The target is acyl carrier protein: MGWKYFRMVNLFERSNENKLWIKNKVKEKRKEEIIMTERMKEIVAEALNVEIETLKEDTSFKEDLGADSLDLFELVMAFEEEFGVEILSEDLEKITTIKDAAAYMEAHKE

The starting antibody Fv, with heavy (HC) and light (LC) chains each numbered sequentially: VH: QVQLVQSGAEVKKPGASVKVSCKAFGYTFTDHFMHWVRQAPGQGLEWVGWINPEVNVTRYAQKFQGRVTMTRDTSISTAYMELSRLRSDDTAVYYCARGLKGYLNALDSWGQGTMVTVSS VL: DIQMTQSPSSVSASVGDRVTIACQASQYILNDVNWYQQRPGKAPQLLIYKTSNLHSGVPSRFSGSGSGTDFTLTINSLQPEDFATYYCQQYYIGPLTFGGGTKLEIK

Predicted structure:
């Protein structure tokens, strides 16, 4: 009875620790995405000469901000330099919003 | 069905300002960029700038930077262009023109034009 | 700014003729060219977007081609309503710039 009870308590504590660990991991990942998104907004605002307050996660570089080919090239270079991540040519067409760019950088950092 | 109706002709003196309006009909005003293009008498077309009415973002040709302001009122589907410190070489017909959906820099519908005459 | 040079500046032709209008960019612009028709006293009208796509309602006698720096508008079998001024326009890098225009007149 004693060792069986002790074993059951330890399994319960490990289960709770796993749930807490997972919850904290999700919070940390979301926090990092928010920080990267805000930094990307700063880069976009400076590069495109727009007020940062007009920028949202779903703001499209081309469709909302009217970025031309030079703007897009310069944004990509600025993102690569700031975050130390190379954006692959085949992935460029899938990066259309600030949120897309942030998710890409987060997924491709070491 | 798509129609852009502009305000009437203006006669101004050098140094004044002019504000031209462009009211949109027959489409969702916020779904398309609105451009402004001018044409001096007997001359070609010159792009002035655009506004994205959905998010109120603007871009101007550098030669107009500091003298032009583009605004809109989404409640009445109307775009505005104001040009200040007018000079005689600002005399032109000013057009508003809508960007094609998916090709925002292709101007698929044009207003009738507003003649702005600047004379001393 | 990207300069768009149209040639010829004017052309005289007869109904039924084939006419080609050239537009040359001062630098590489991919295929980012639109074409407009302007009849006397009227606003311009979009003919062709992204080099070769006919805008809705434009007759098939109009066609566009080119890439890089050299672009053409071709009108096959001219009709009386085609006598107008034609403009090319680039959108590769702002500001948007137009060619100087080509005036097509009846011979």
């Amino acid at each position: 009875m004693g060792w069986k009870y002790f074993r059951m308590v330890n399994l319960f504590e490990r289960s709770n620790e796993n749930k807490l660990w997972i919850k904290n991991k999700v919070k940390e990942k979301r926090k990092e995405e928010i920080i990267m998104t805000e930094r990307m907004k700063e880069i976009v605002a400076e590069a495109l000469n727009v007020e940062i307050e007009t920028l949202k996660e779903d703001t499209s570089f081309k469709e909302d901000l009217g970025a031309d080919s030079l703007d897009l090239f310069e944004l990509v270079m600025a993102f690569e330099e700031e975050f130390g991540v190379e954006i692959l040519s085949e992935d460029l067409e899938k990066i259309t919003t600030i949120k897309d760019a942030a998710a890409y950088m987060e997924a491709h950092k070491e | 069905q798509v129609q852009l109706v502009q305000s009437g002709a203006e006669v101004k003196k050098p140094g004044a300002s002019v504000k031209v309006s462009c009211k949109a009909f027959g489409y969702t005003f916020t779904d398309h960029f609105m451009h402004w293009v001018r044409q001096a008498p007997g001359q070609g077309l010159e792009w002035v700038g655009w506004i994205n009415p959905e998010v109120n973002v603007t871009r101007y040709a550098q030669k107009f930077q500091g003298r032009v302001t583009m605004t809109r009122d989404t409640s009445i589907s109307t775009a505005y262009m104001e040009l200040s410190r007018l000079r005689s070489d600002d005399t032109a017909v000013y057009y508003c023109a809508r960007g094609l959906k998916g090709y925002l820099n292709a101007l698929d519908s044009w207003g009738q034009g507003t003649m702005v005459t600047v004379s001393s | 700014d990207i300069q768009m040079t149209q040639s010829p500046s004017s052309v005289s032709a007869s109904v039924g003729d084939r006419v080609t209008i050239a537009c040359q960019a001062s630098q590489y612009i991919l295929n980012d060219v639109n074409w407009y028709q302007q009849r006397p006293g009227k606003a311009p009208q979009l003919l062709i977007y992204k080099t070769s796509n006919l805008h809705s309602g434009v007759p098939s006698r109009f066609s566009g081609s080119g890439s890089g720096t050299d672009f053409t508008l071709t009108i096959n079998s001219l009709q009386p309503e085609d006598f107008a001024t034609y403009y090319c326009q680039q959108y590769y890098i702002g500001p948007l710039t137009f060619g100087g225009g080509t005036k097509l007149e009846i011979k």

All structures and effects on binding described here come from computation, and none has been measured.

The first mutant carries LC I93N in CDR-L3, where isoleucine rests against target Leu70. It is predicted to bind far more weakly than the starting design, which remains the template for further mutations. No reliable pose emerges, probably because a polar amide is a poor partner for the leucine's hydrocarbon surface.

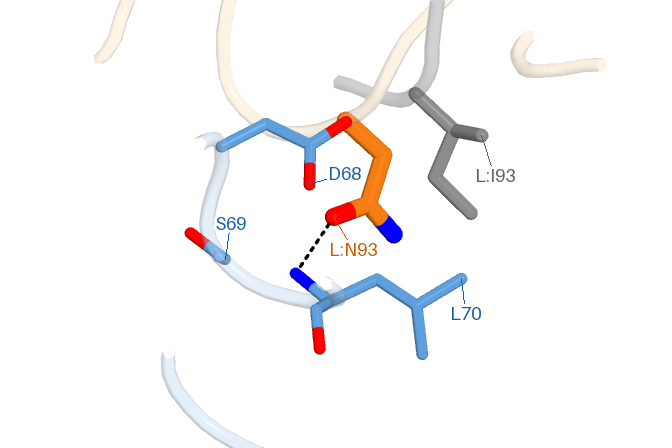
LC I93N, with the old side chain in gray, the new one in orange, and target Asp68, Ser69 and Leu70 in blue. Here and below, any dashes link polar atoms that lie close in one sampled model; the text counts only contacts that most of the models share.

HC V57K replaces a CDR-H2 valine that touches target Leu65. Predicted binding is essentially unchanged, and the template is kept. The lysine hydrogen-bonds to the backbone of target Leu48 and lies against target Val50. Elsewhere, HC Leu104 takes over from HC Phe33 against target Glu63, HC Trp50 loses target Leu65, and HC Glu54 no longer sits near the like charge of target Asp64. These gains and losses appear to cancel.

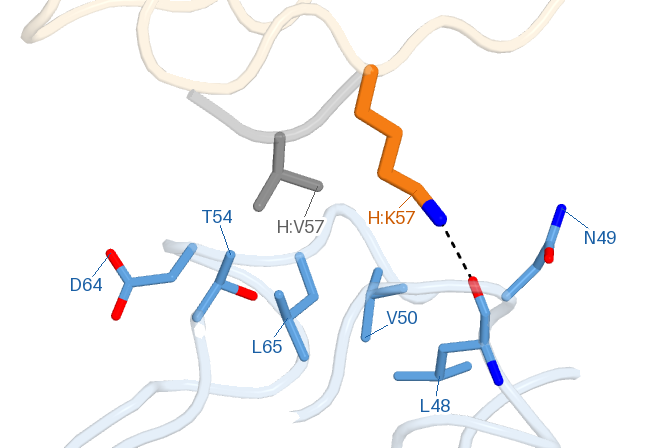
HC V57K among target Leu48, Val50, Asp64 and Leu65.

LC Y92L alters a CDR-L3 tyrosine that leans on target Ser69 and shares a backbone-to-backbone hydrogen bond with it. The mutant ranks far lower and is set aside. Its placement on the target is uncertain. Leucine could make the same backbone bond, so the side chain seems to matter, and a purely aliphatic one may be ill suited beside serine.

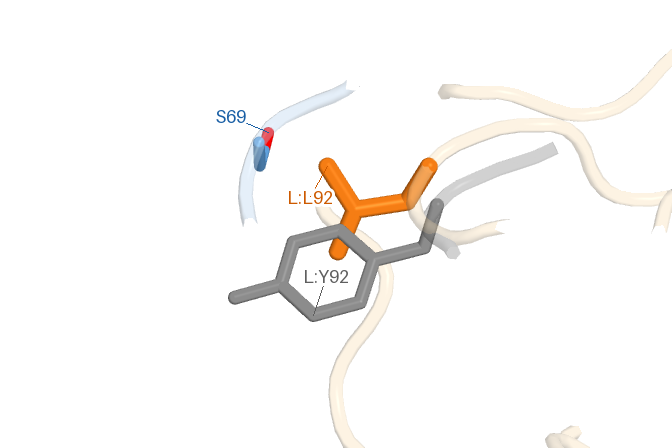
LC Y92L beside target Ser69.

In HC W50Y, the residue replaced is a CDR-H2 tryptophan covering target Leu65 and Gly66. Predicted binding is weaker, so tryptophan stays. The complex is not modelled with confidence, but a smaller phenol ring plausibly covers less of this patch than the indole does.

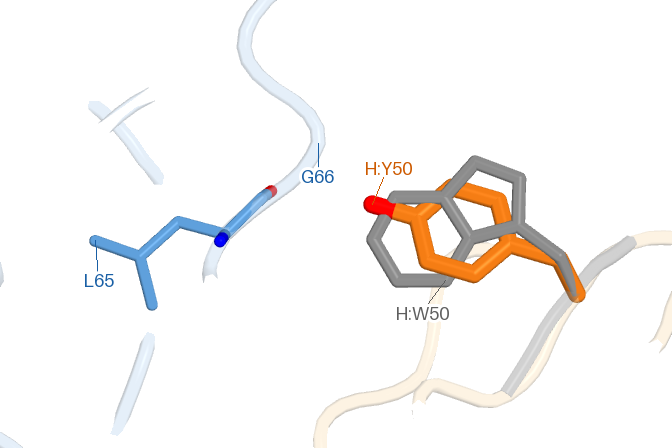
HC W50Y laid onto the template's pose, with target Leu65 and Gly66.

HC L104I changes a CDR-H3 leucine that only grazes target Lys62, Glu63 and Gly66. This mutant is predicted to bind far more tightly and becomes the template. Isoleucine grazes the same residues, so the contacts do not explain the gain. Branching closer to the backbone might favor a useful loop conformation.

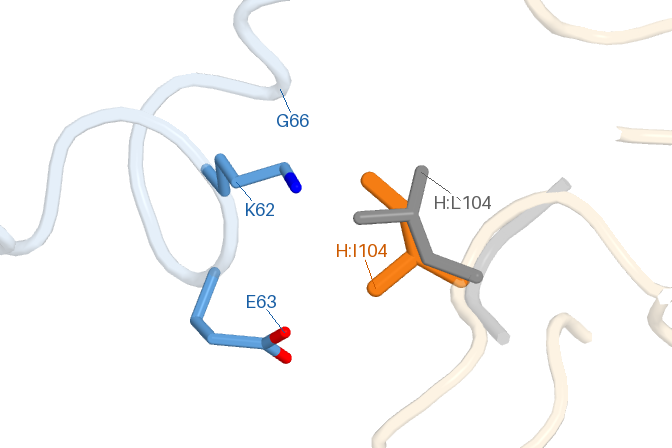
HC L104I near target Lys62, Glu63 and Gly66.

HC R59Y substitutes tyrosine for the CDR-H2 arginine that forms a salt bridge with target Asp71. It ranks far worse than the new template and is dropped. No dependable pose is found, and the likely cause is that a neutral ring cannot supply the charge that paired with the aspartate.

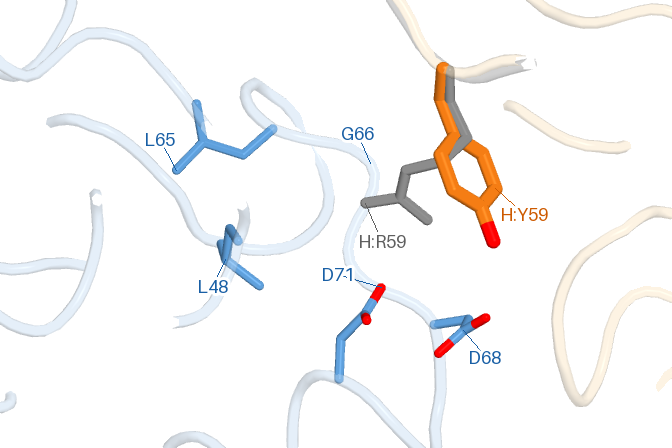
HC R59Y laid onto the template's pose, with target Leu65, Asp68 and Asp71.

HC F33Y adds a hydroxyl to the CDR-H1 phenylalanine lying across target Glu63, Asp64 and Gly66. Predicted binding is far weaker, and phenylalanine is retained. The new contacts cannot be assigned reliably. The ring may occupy a site with neither room nor a hydrogen-bond partner for an added polar group.

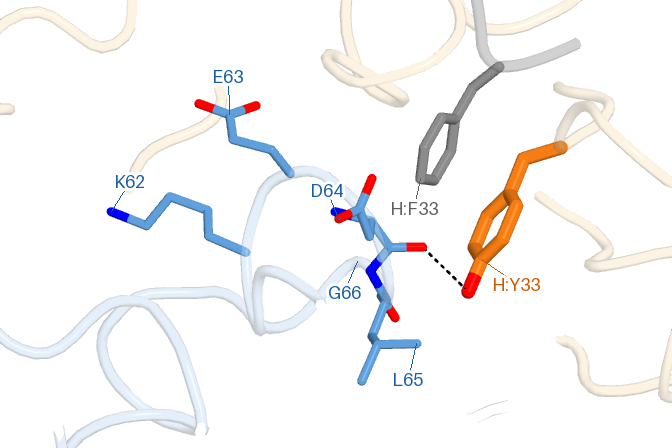
HC F33Y against the target segment from Lys62 to Gly66.

HC W50Q returns to the tryptophan over target Leu65 and Gly66. The mutant ranks far lower and is not kept. As with tyrosine, the binding mode is unresolved. Together the two mutations suggest a need for a broad aromatic face, which can lie close to the backbone that glycine leaves exposed.

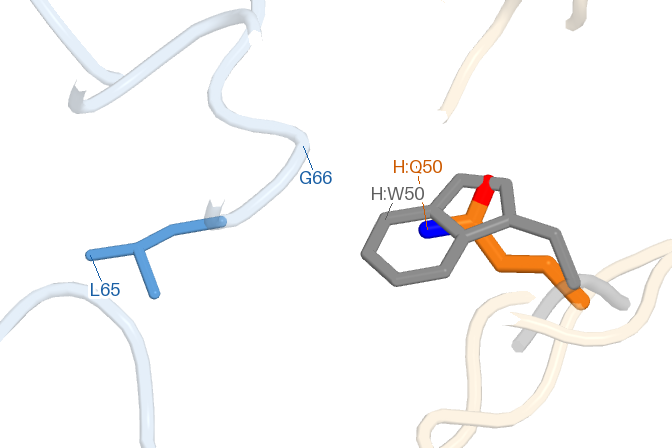
HC W50Q with target Leu65 and Gly66.

With HC R59N, asparagine replaces the arginine paired with target Asp71. The mutant is predicted to bind far more weakly, leaving the template as it is. Asparagine makes no persistent contact with the target, while HC Val55 gains contact with target Thr54 and HC Phe33 loses target Glu63. The short, neutral amide presumably lacks both the reach and the charge of arginine.

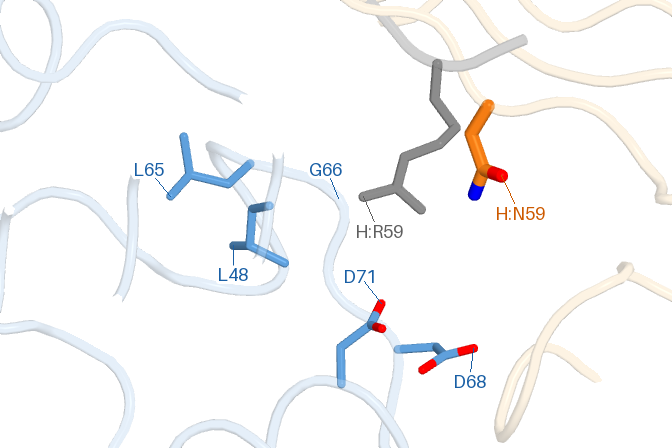
HC R59N with target Leu48, Leu65, Asp68 and Asp71.

HC R59T puts threonine in place of the same salt-bridging arginine. It ranks far worse and is discarded. No convincing pose is obtained. Aromatic, amide and small hydroxyl side chains all fare poorly here, which points to their shared loss of the ion pair with target Asp71.

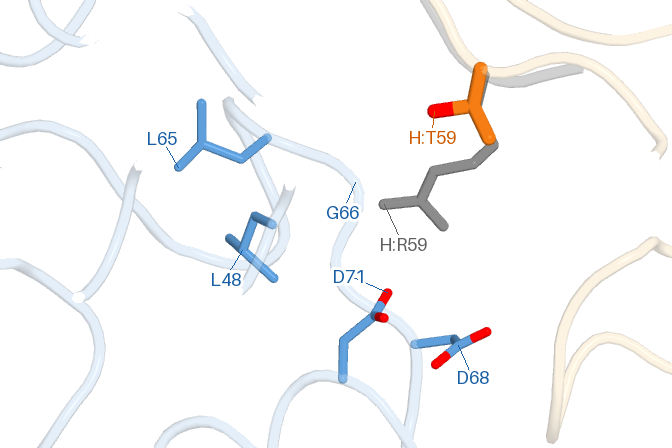
HC R59T laid onto the template's pose, with target Leu65, Asp68 and Asp71.

The next mutant combines HC V55L, at a CDR-H2 valine that brushes target Thr54 and Asp64, with LC Y92R, at the tyrosine on target Ser69. It ranks higher, and both mutations enter the template. HC Leu55 now sits against target Asp64, while LC Arg92 preserves the backbone hydrogen bond and the packing at target Ser69. Leucine's longer reach may help, as may a positive charge near an acidic surface, but their contributions cannot be separated.

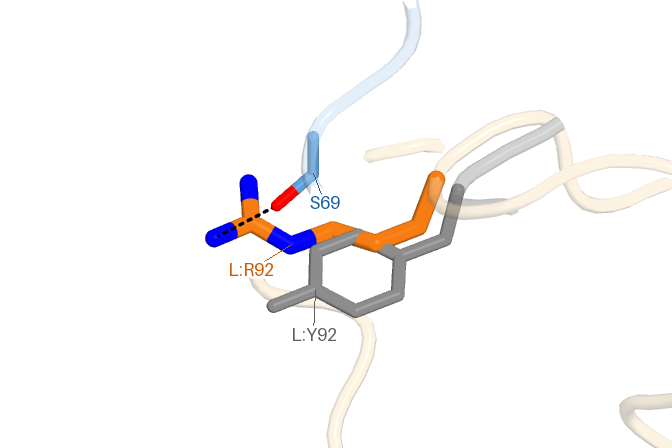
LC Y92R beside target Ser69.

HC F33N exchanges the ring spanning target Glu63, Asp64 and Gly66 for a small amide. Predicted binding is far weaker, so the mutation is left behind. The pose is again uncertain. Taken with the tyrosine result, this suggests that the site favors a flat, wholly nonpolar ring.

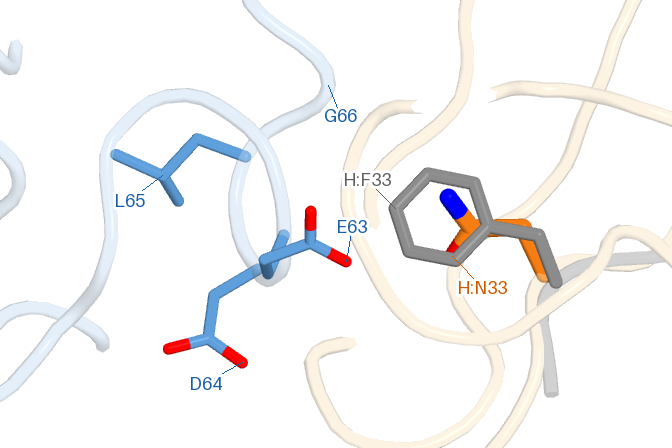
HC F33N laid onto the template's pose, with target Glu63, Asp64, Leu65 and Gly66.

HC G102H gives a side chain to a CDR-H3 glycine in marginal contact with target Glu63. The mutant ranks far lower, and glycine stays. Histidine finds no lasting partner on the target. So small a change in contacts hardly accounts for the result, and the loop may need glycine's compactness or backbone freedom.

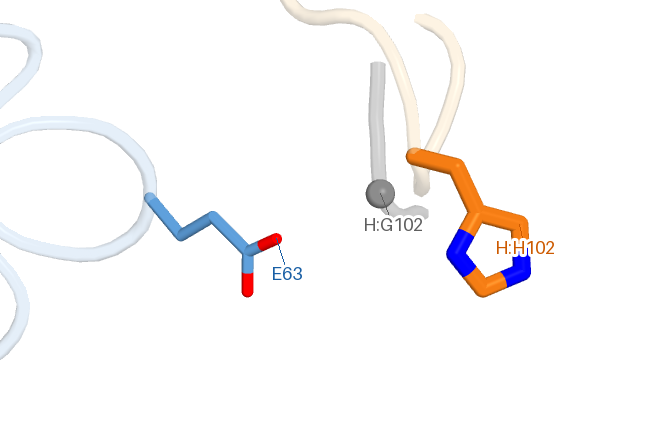
HC G102H near target Glu63.

HC I104G removes the side chain that skims target Lys62, Glu63 and Gly66. It is predicted to bind more weakly and is not adopted. Glycine holds no stable contact, although HC Lys101 gains a salt bridge with target Asp64 and the backbone of HC Gly102 hydrogen-bonds to target Glu63. A more flexible loop may rearrange to make these bonds without recovering what isoleucine provides.

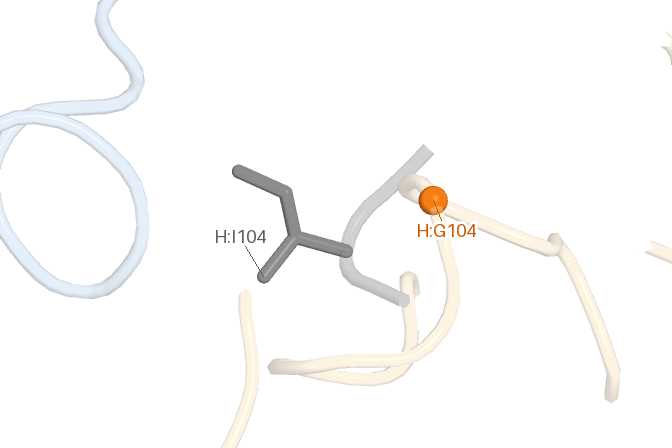
HC I104G, with the template laid onto the mutant's pose and no target residue close enough to be drawn.

HC L55H and LC G94K come together, changing the leucine against target Asp64 and a CDR-L3 glycine whose backbone hydrogen-bonds to target Asp68. The pair ranks far worse, and neither is carried forward. HC His55 still touches target Asp64. LC Lys94 keeps the backbone bond, adds a hydrogen bond to the backbone of target Gly66, and forms salt bridges with target Asp68 and Asp71. HC Arg59, however, loses target Asp71 and bonds to the backbone of target Leu48 instead. The lysine may displace a more valuable ion pair, though the histidine could also be responsible.

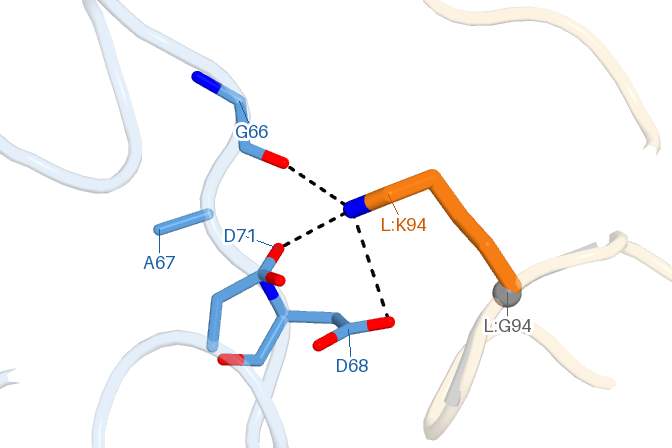
LC G94K with target Gly66, Ala67, Asp68 and Asp71.

LC R92N shortens the residue that lies against target Ser69 and bonds to it backbone to backbone. Predicted binding is stronger, and this mutant becomes the template. Asparagine keeps that bond and makes further hydrogen bonds to the serine through both its backbone and its side chain. A compact amide seems to match the small polar serine better than a bulky or aliphatic group does.

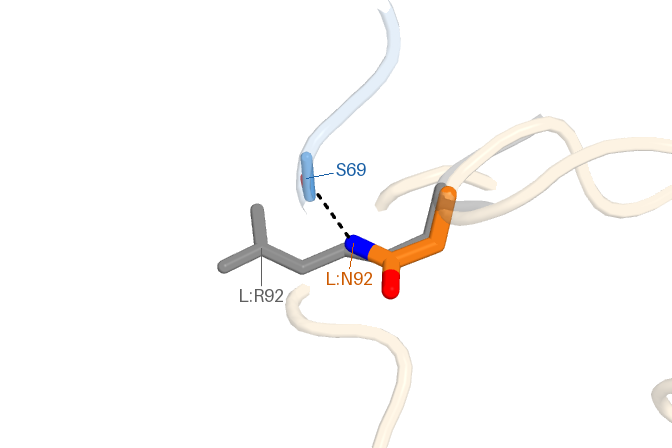
LC R92N beside target Ser69.

The best design overall carries HC V55L, HC L104I and LC Y92N. It ranks far higher than the start, and its interface is modelled with confidence.

Its sequence: VH: QVQLVQSGAEVKKPGASVKVSCKAFGYTFTDHFMHWVRQAPGQGLEWVGWINPELNVTRYAQKFQGRVTMTRDTSISTAYMELSRLRSDDTAVYYCARGLKGYINALDSWGQGTMVTVSS VL: DIQMTQSPSSVSASVGDRVTIACQASQYILNDVNWYQQRPGKAPQLLIYKTSNLHSGVPSRFSGSGSGTDFTLTINSLQPEDFATYYCQQYNIGPLTFGGGTKLEIK

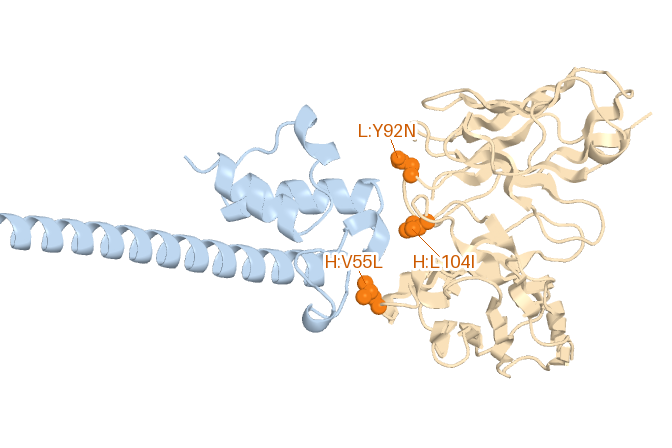
The final complex, with the target in pale blue, the binder in pale orange, and the side chains that differ from the start as orange spheres.

The predictions favor a binder that covers the target from Glu63 to Asp71 with nonpolar side chains and a few well-placed polar groups. Phenylalanine at HC 33 and tryptophan at HC 50 cover the surface around target Gly66, arginine at HC 59 pairs with target Asp71, and isoleucine at LC 93 meets target Leu70. Asparagine at LC 92 hydrogen-bonds to target Ser69, while the backbone of LC Gly94 engages target Asp68. In CDR-H3, glycine at HC 102 and isoleucine at HC 104 are preferred, perhaps for loop shape, and the isoleucine rests on target Glu63 in the final model. Leucine at HC 55 is supported only as part of a double mutant, and HC 57 accepts valine or lysine.

The predictions disfavor smaller or more polar replacements for the two aromatic residues, a neutral residue at HC 59, leucine at LC 92 and a polar amide at LC 93. Although the site is acidic, new salt bridges do not ensure stronger predicted binding, and a charge that competes with HC Arg59 for target Asp71 is probably best avoided.